# Side-chain substitutions at a nanobody interface with a DUF6894 protein

The site on this DUF6894 domain-containing protein from *Sphingomonas* posed a problem of mixed chemistry. Hydrophobic side chains from helix and strands lay beside an aspartate-rich loop, so a binder had to cover nonpolar surface while compensating nearby polar groups for the water they lost. All structures and outcomes described here were computed by a predictive model, not measured, and real binding may differ.

Target sequence: MRYFFHINDGKDLRDSVGVEFASTHEARLQAVQTAGALIADNAHQFWAAEEWSMVVTDADNLILFMLTFNGTMAPAAEQLIRLPQHFLPQIGIPRSGA

Starting nanobody (VHH), numbered sequentially rather than by an antibody scheme: QVQLVESGGGLVQAGGSLRLSCAASGYISSFYGMGWFRQAPGKEREGVAAMRPYIPSTLYADSVKGRFTISRDKGKNTVYLQMDSLKPEDTATYYCAAQDYSGGENIWDHWGQGTQVTVSS

In the starting model, the binder's Y32 and R52 met target D15, while its Y101 lay against target I7 and L13. Binder Y54, I55 and P56 followed the target helix and adjoining strands, and framework R72 formed a salt bridge with target D41. Each step altered the incumbent, the best design up to that point, and was judged against it.

## Step 1: Y32L, R52K, Y54Q and G104L

Against the starting design, this variant lost heavily on predicted affinity. It could not be placed reliably on the target. The substitutions removed the CDR1 tyrosine and CDR2 arginine that engaged target D15, along with the CDR2 ring covering target A37, L38 and D41, and enlarged a CDR3 glycine near target S16. Their effects could not be separated.

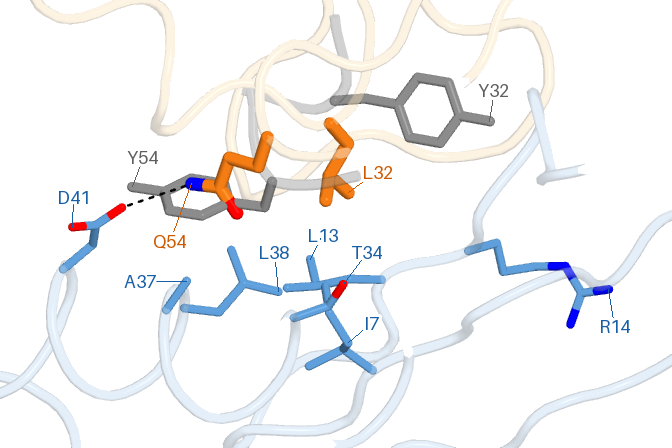
Y54Q and Y32L, with old side chains in gray, new ones in orange, and target residues including L13, T34, L38 and D41 in blue. Here and below, any dashes link polar atoms that lie close in one sampled model; a bond that most other predictions lack is treated as absent in the text.

## Step 2: R52Y, S57A, Y101W and E105P

Where these substitutions were made, modelled affinity fell steeply, and no dependable binding geometry emerged. Binder S57 and E105 had only grazed the target, whereas R52 had paired with target D15 and Y101 had covered target I7 and L13. Losing the arginine's charge was one plausible cause.

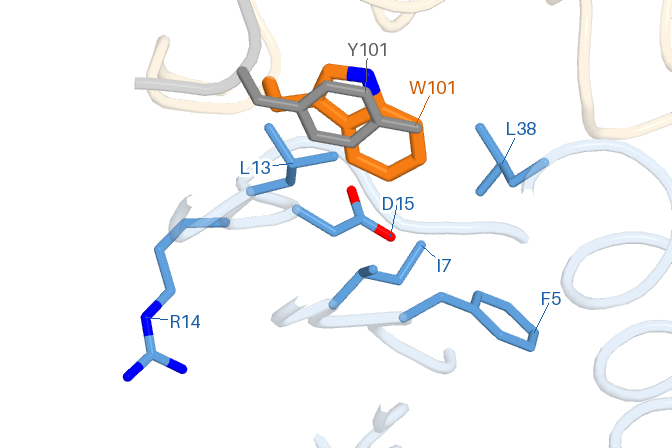
Y101W beside target F5, I7, L13 and D15.

## Step 3: Y101Q

The binder with Y101Q was a weaker predicted hit than the incumbent. In CDR3, glutamine gave up target I7 and L13 and merely brushed K11. The binder also shifted, so that its Y32 lost hydrogen bonds to target D15 and the V17 backbone and moved from V17 to L13. The ring at 101 probably helped to hold the binder's orientation.

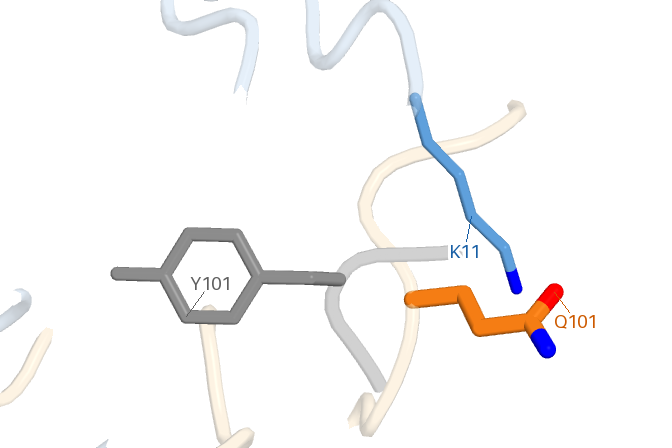
Y101Q near target K11, with the old binder laid onto the new pose.

## Step 4: Y32N

Upon Y32N, the complex was predicted to form about as readily, and the starting design remained the incumbent. Asparagine kept the hydrogen bond to target D15 but released V17. Binder R52 then took up contact with V17 and bonded to the target's G18 backbone, which may have compensated for the missing ring.

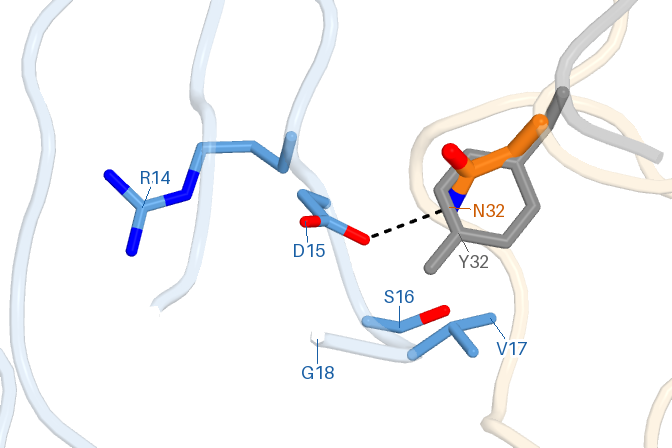
Y32N beside the target loop from R14 to G18.

## Step 5: Y27K

The computed verdict on Y27K was improved binding, and the variant became the incumbent. This CDR1 tyrosine had scarcely reached target Q45. Lysine lay against target H44 and donated a hydrogen bond to the backbone of D41, suggesting that a long, flexible donor suited this polar edge.

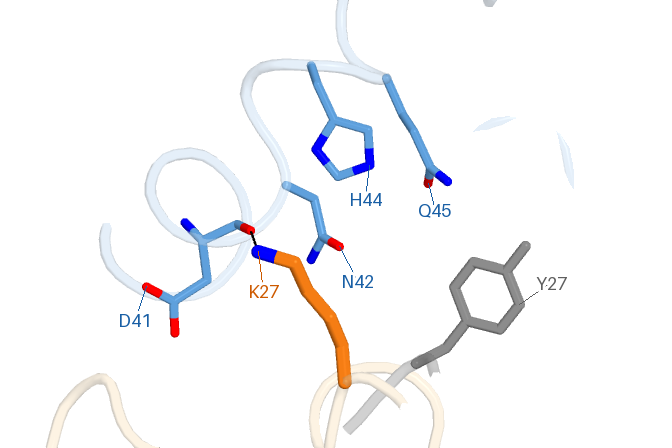
Y27K with target D41, N42, H44 and Q45.

## Step 6: S29Y

Against the incumbent, now carrying K27, the S29Y variant lost badly on predicted affinity. The small CDR1 serine had hydrogen-bonded to target N42. With tyrosine there, the model found no trustworthy placement, leaving no new contacts to explain the loss.

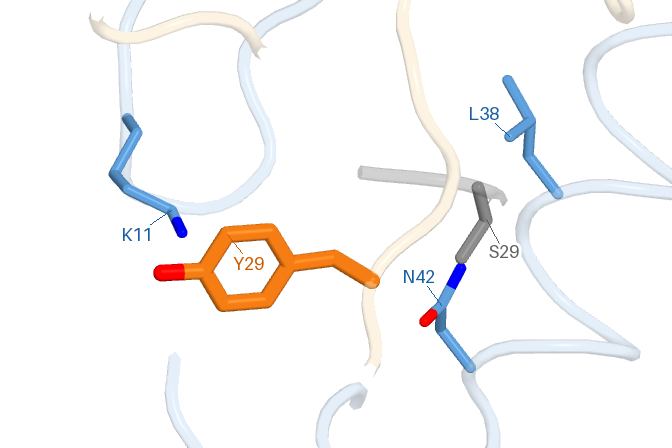
S29Y laid onto the earlier design's pose, near target K11, L38 and N42.

## Step 7: S57F

Where S57F was made, expected affinity was roughly preserved. Serine in CDR2 had hardly met target V19, while phenylalanine rested on both V17 and V19. The added hydrophobic contact brought no evident benefit, and the substitution was not carried forward.

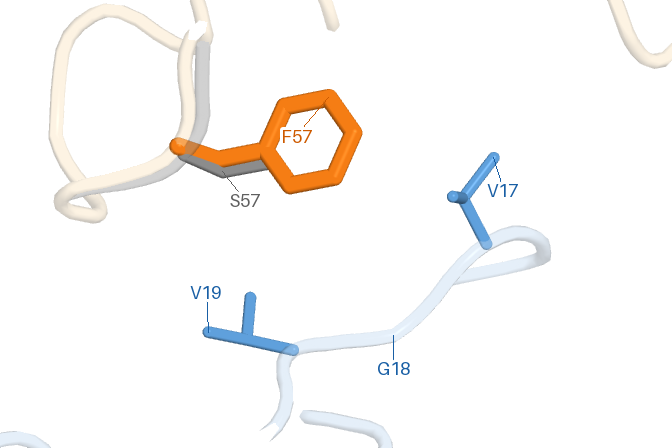
S57F with target V17, G18 and V19.

## Step 8: R52L, Y54L, Y101D and E105F

This binder was a far weaker predicted hit than the incumbent, and its position on the target was unresolved. Leucine at 52 could not form the salt bridge to target D15, nor leucine at 54 the side-chain hydrogen bond to target D41. Aspartate introduced charge where Y101 had met target L13, and phenylalanine replaced a glutamate lying against target V17. Any of these could have contributed.

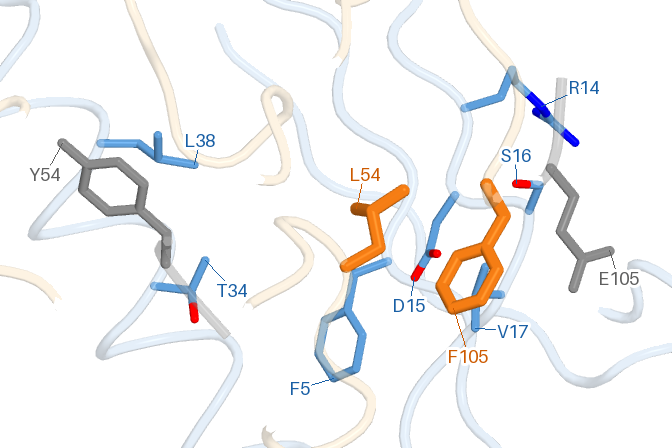
Y54L and E105F laid onto the earlier design's pose, near target D15, V17, T34 and L38.

## Step 9: I55F

Upon I55F, the modelled complex formed more readily, and F55 joined K27 in the incumbent. In the preceding incumbent, this CDR2 isoleucine had contacted target F5 and V19. Phenylalanine kept both and reached target T34 as well, apparently filling the space between strands and helix more completely.

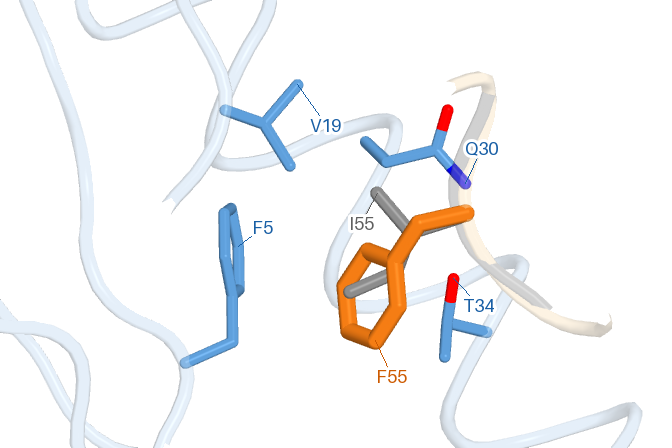
I55F among target F5, V19, Q30 and T34.

## Step 10: S29Y in the presence of F55

The verdict on S29Y in this background was reduced binding in the model. Tyrosine leaned on target N42 without replacing serine's hydrogen bond, and binder K27 lost its bond to the target's D41 backbone. In this orientation, the ring seemed to cost more in polar contacts than it returned in packing.

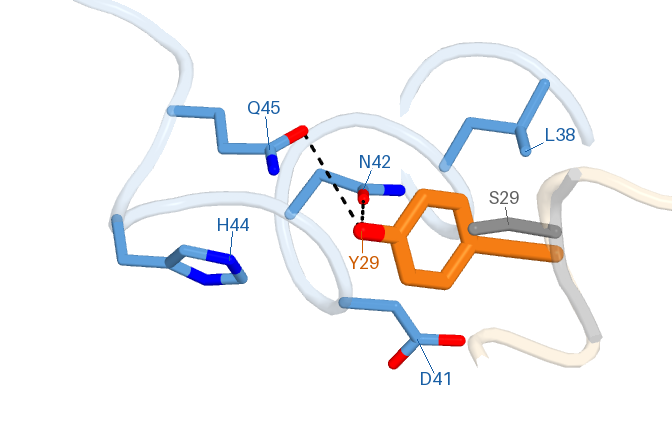
S29Y near target L38, D41, N42 and H44.

## Step 11: S29N, R52P, F55L and P56L

Against the incumbent, this variant lost greatly on computed affinity and had no credible docked arrangement. The substitutions replaced the serine bonded to target N42, the arginine paired with D15, the ring against F5, V19 and T34, and the proline against V19 and Q30. Relocating a proline within CDR2 may also have distorted that loop.

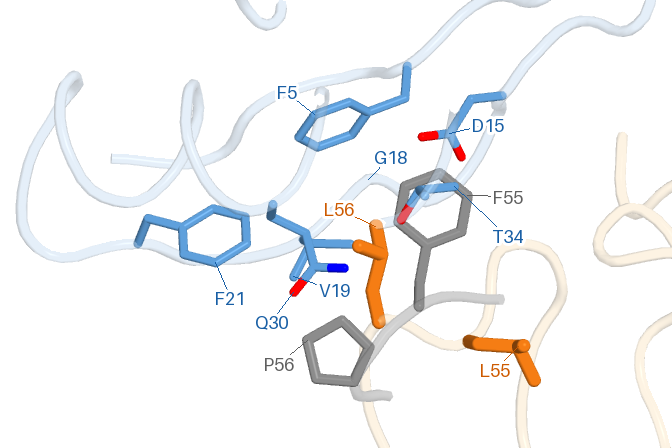
P56L and F55L laid onto the earlier design's pose, near target F5, V19, Q30 and T34.

## Step 12: Y32H, F55I, Y101W and G104S

Where these substitutions were combined, predicted affinity dropped sharply. Histidine stayed against target V17 but lost tyrosine's hydrogen bonds to the loop, and isoleucine fell short of target T34. Tryptophan spread from target L13 onto I7 and R14, while position 104 still made no lasting contact. The losses at 32 and 55 may have outweighed anything the larger ring offered.

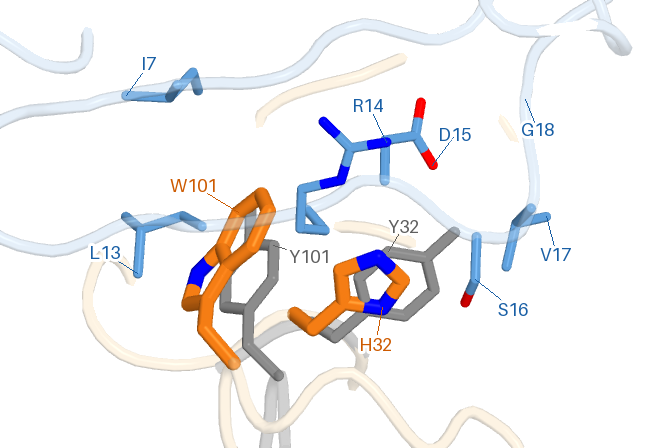
Y32H and Y101W with target I7, L13, R14, D15 and V17.

## Step 13: Y54V

The binder with Y54V was predicted to be a much weaker hit, and could not be positioned with confidence. Tyrosine had lain across target A37, L38 and D41 while hydrogen-bonding to D41. Short, branched valine presumably lacked both the reach and the polar tip for that role.

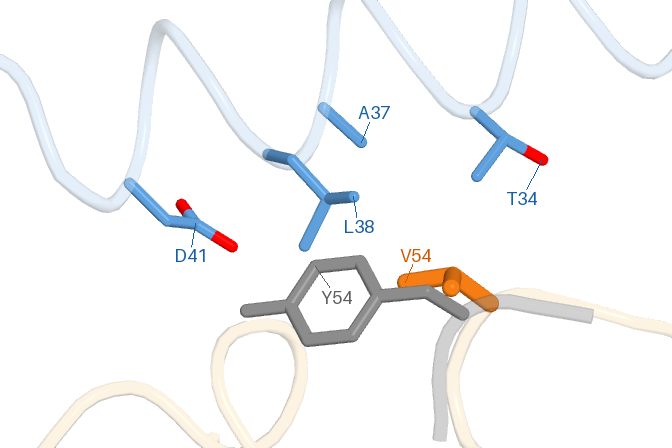
Y54V beside target T34, A37, L38 and D41.

## Step 14: P56E

Upon P56E, the complex was expected to form far less readily. Proline had fitted against target V19 and Q30, whereas glutamate only skimmed Q30. Lost packing, a charge near nonpolar surface and a more flexible CDR2 backbone were all possible causes.

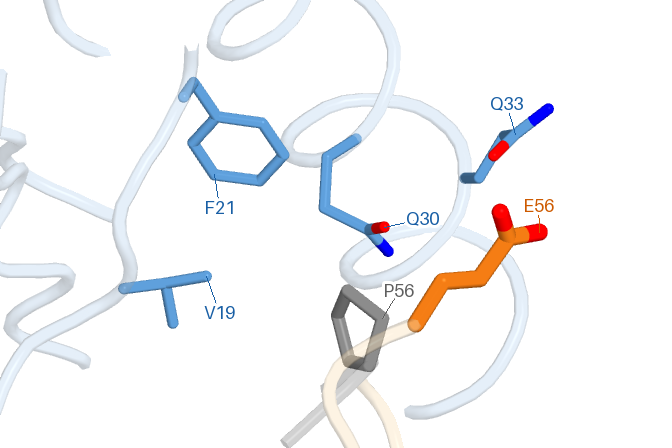
P56E with target V19, F21, Q30 and Q33.

## Step 15: R52K

The modelled verdict on R52K was reduced binding. Lysine kept the positive charge but left target D15 to lie along V17 and V19, while binder Y32 moved its hydrogen bond from the target backbone at V17 to G18. Charge alone seemed insufficient, and the salt bridge probably depended on arginine's longer reach and planar guanidinium group.

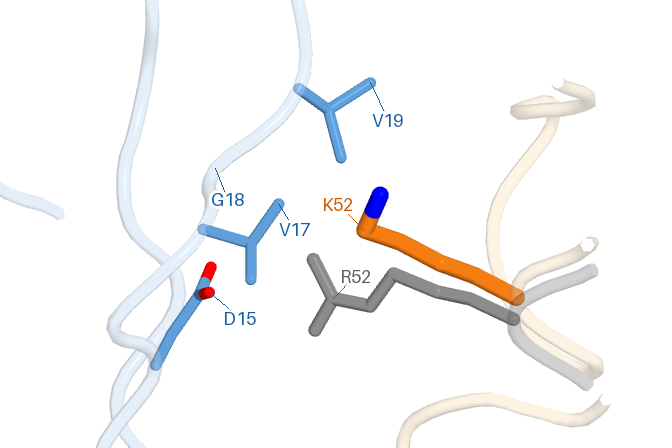
R52K with target D15, V17, G18 and V19.

## Step 16: Y54M

Against the incumbent, Y54M lost by a wide margin on predicted affinity. Methionine retained the backbone hydrogen bond to target T34 and contact with L38, but gave up A37 and D41. Binder K27 and S29 traded their bonds to the target's D41 backbone and N42 for a salt bridge and a hydrogen bond to D41, and binder E105 bonded to target S16. These new interactions evidently could not replace those of the phenol ring.

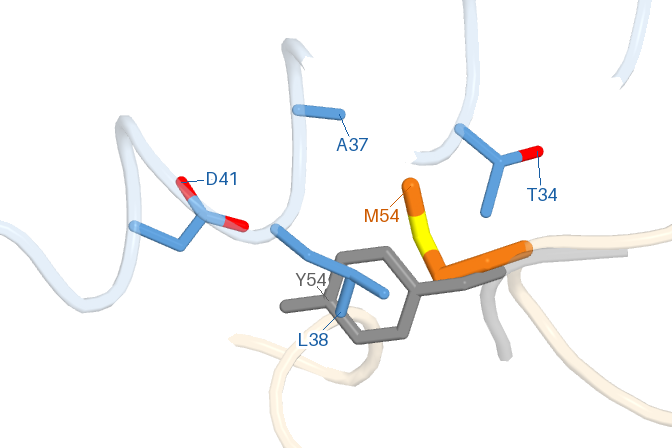
Y54M beside target T34, A37, L38 and D41.

## Step 17: S29Y, Y32N, Y101W and N106D

Where these substitutions were made together, predicted affinity climbed, and all were carried into the incumbent. Binder Y29 now hydrogen-bonded to target D9 and W52 and nestled against D9, L38 and N42. Binder N32 only brushed the target loop, W101 extended from target L13 to I7 and D15, and position 106 remained without steady contact. Binder R52 gained target V17 and a bond to the G18 backbone, and binder R72 recovered its salt bridge with target D41.

S29Y alone had been unfavorable and Y32N neutral, so the gain appeared to depend on context. A smaller residue at 32 may have let Y29 settle differently, but no variant isolated the cause.

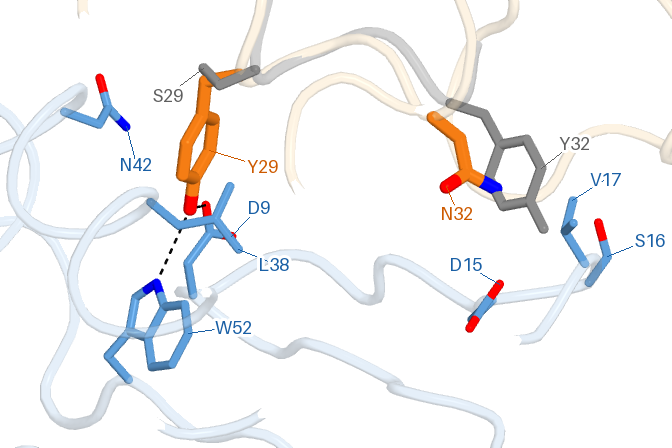
S29Y and Y32N with target D9, D15, V17, L38, N42 and W52.

## Step 18: F55I

The binder with F55I was a far weaker computed hit than the new incumbent. Isoleucine again kept target F5 and V19 but lost T34. Binder K27 also lost its bond to the target's D41 backbone, and Y29 lost its packing against target D9 and its bond to W52. Phenylalanine in CDR2 therefore seemed to support the seating of CDR1.

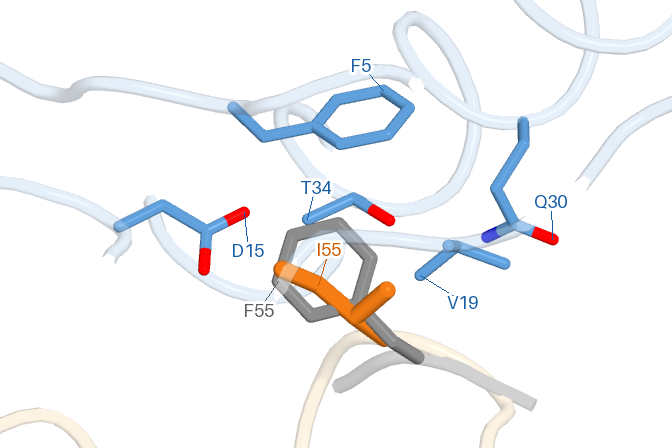
F55I among target F5, V19, Q30 and T34.

## Step 19: G103R

Upon G103R, the modelled complex formed about as readily, and the incumbent was retained. The backbone of this CDR3 glycine had hydrogen-bonded to target S16, which arginine touched only lightly. That bond may have contributed little.

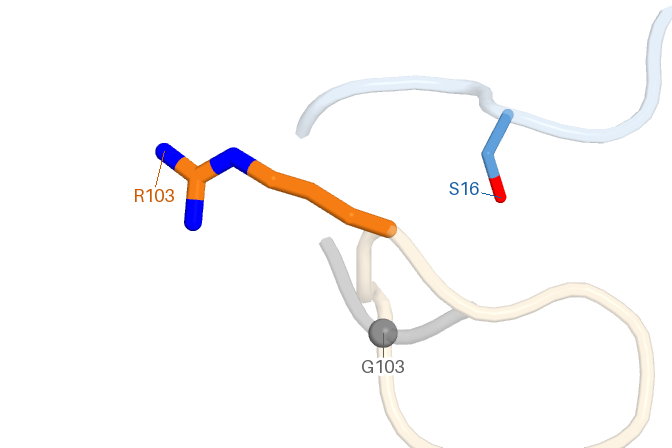
G103R near target S16.

## The resulting design

The best design came from step 17 and was predicted to bind far better than the start, with a confidently modelled interface. It carried Y27K, S29Y, Y32N, I55F, Y101W and N106D.

Final sequence: QVQLVESGGGLVQAGGSLRLSCAASGKIYSFNGMGWFRQAPGKEREGVAAMRPYFPSTLYADSVKGRFTISRDKGKNTVYLQMDSLKPEDTATYYCAAQDWSGGEDIWDHWGQGTQVTVSS

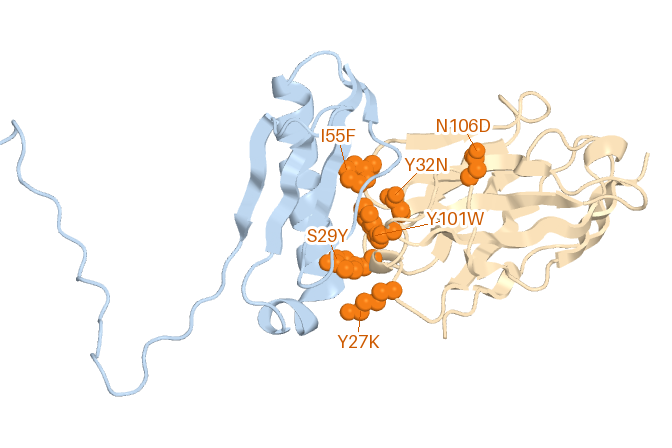
The whole final complex, with the target in pale blue, the binder in pale orange and side chains that differ from the start as orange spheres.

## What the target asked of a binder

The predictions favored an interface centered on CDR2: arginine at 52 to pair with target D15, tyrosine at 54 to cover the helix and bond to D41, phenylalanine at 55 to span F5, V19 and T34, and proline at 56 against Q30. Around this core, they favored lysine at 27 for the target's D41 backbone and H44, and an aromatic residue at 101 for target I7 and L13. Tyrosine at 29 reached target D9 and W52 only in the company of binder N32, W101 and D106.

The predictions argued against lysine at 52, valine or methionine at 54, a return to isoleucine at 55, glutamate at 56, glutamine at 101, and tyrosine introduced alone at 29. The larger side chains tried at 57 and 103 were tolerated but brought no expected gain.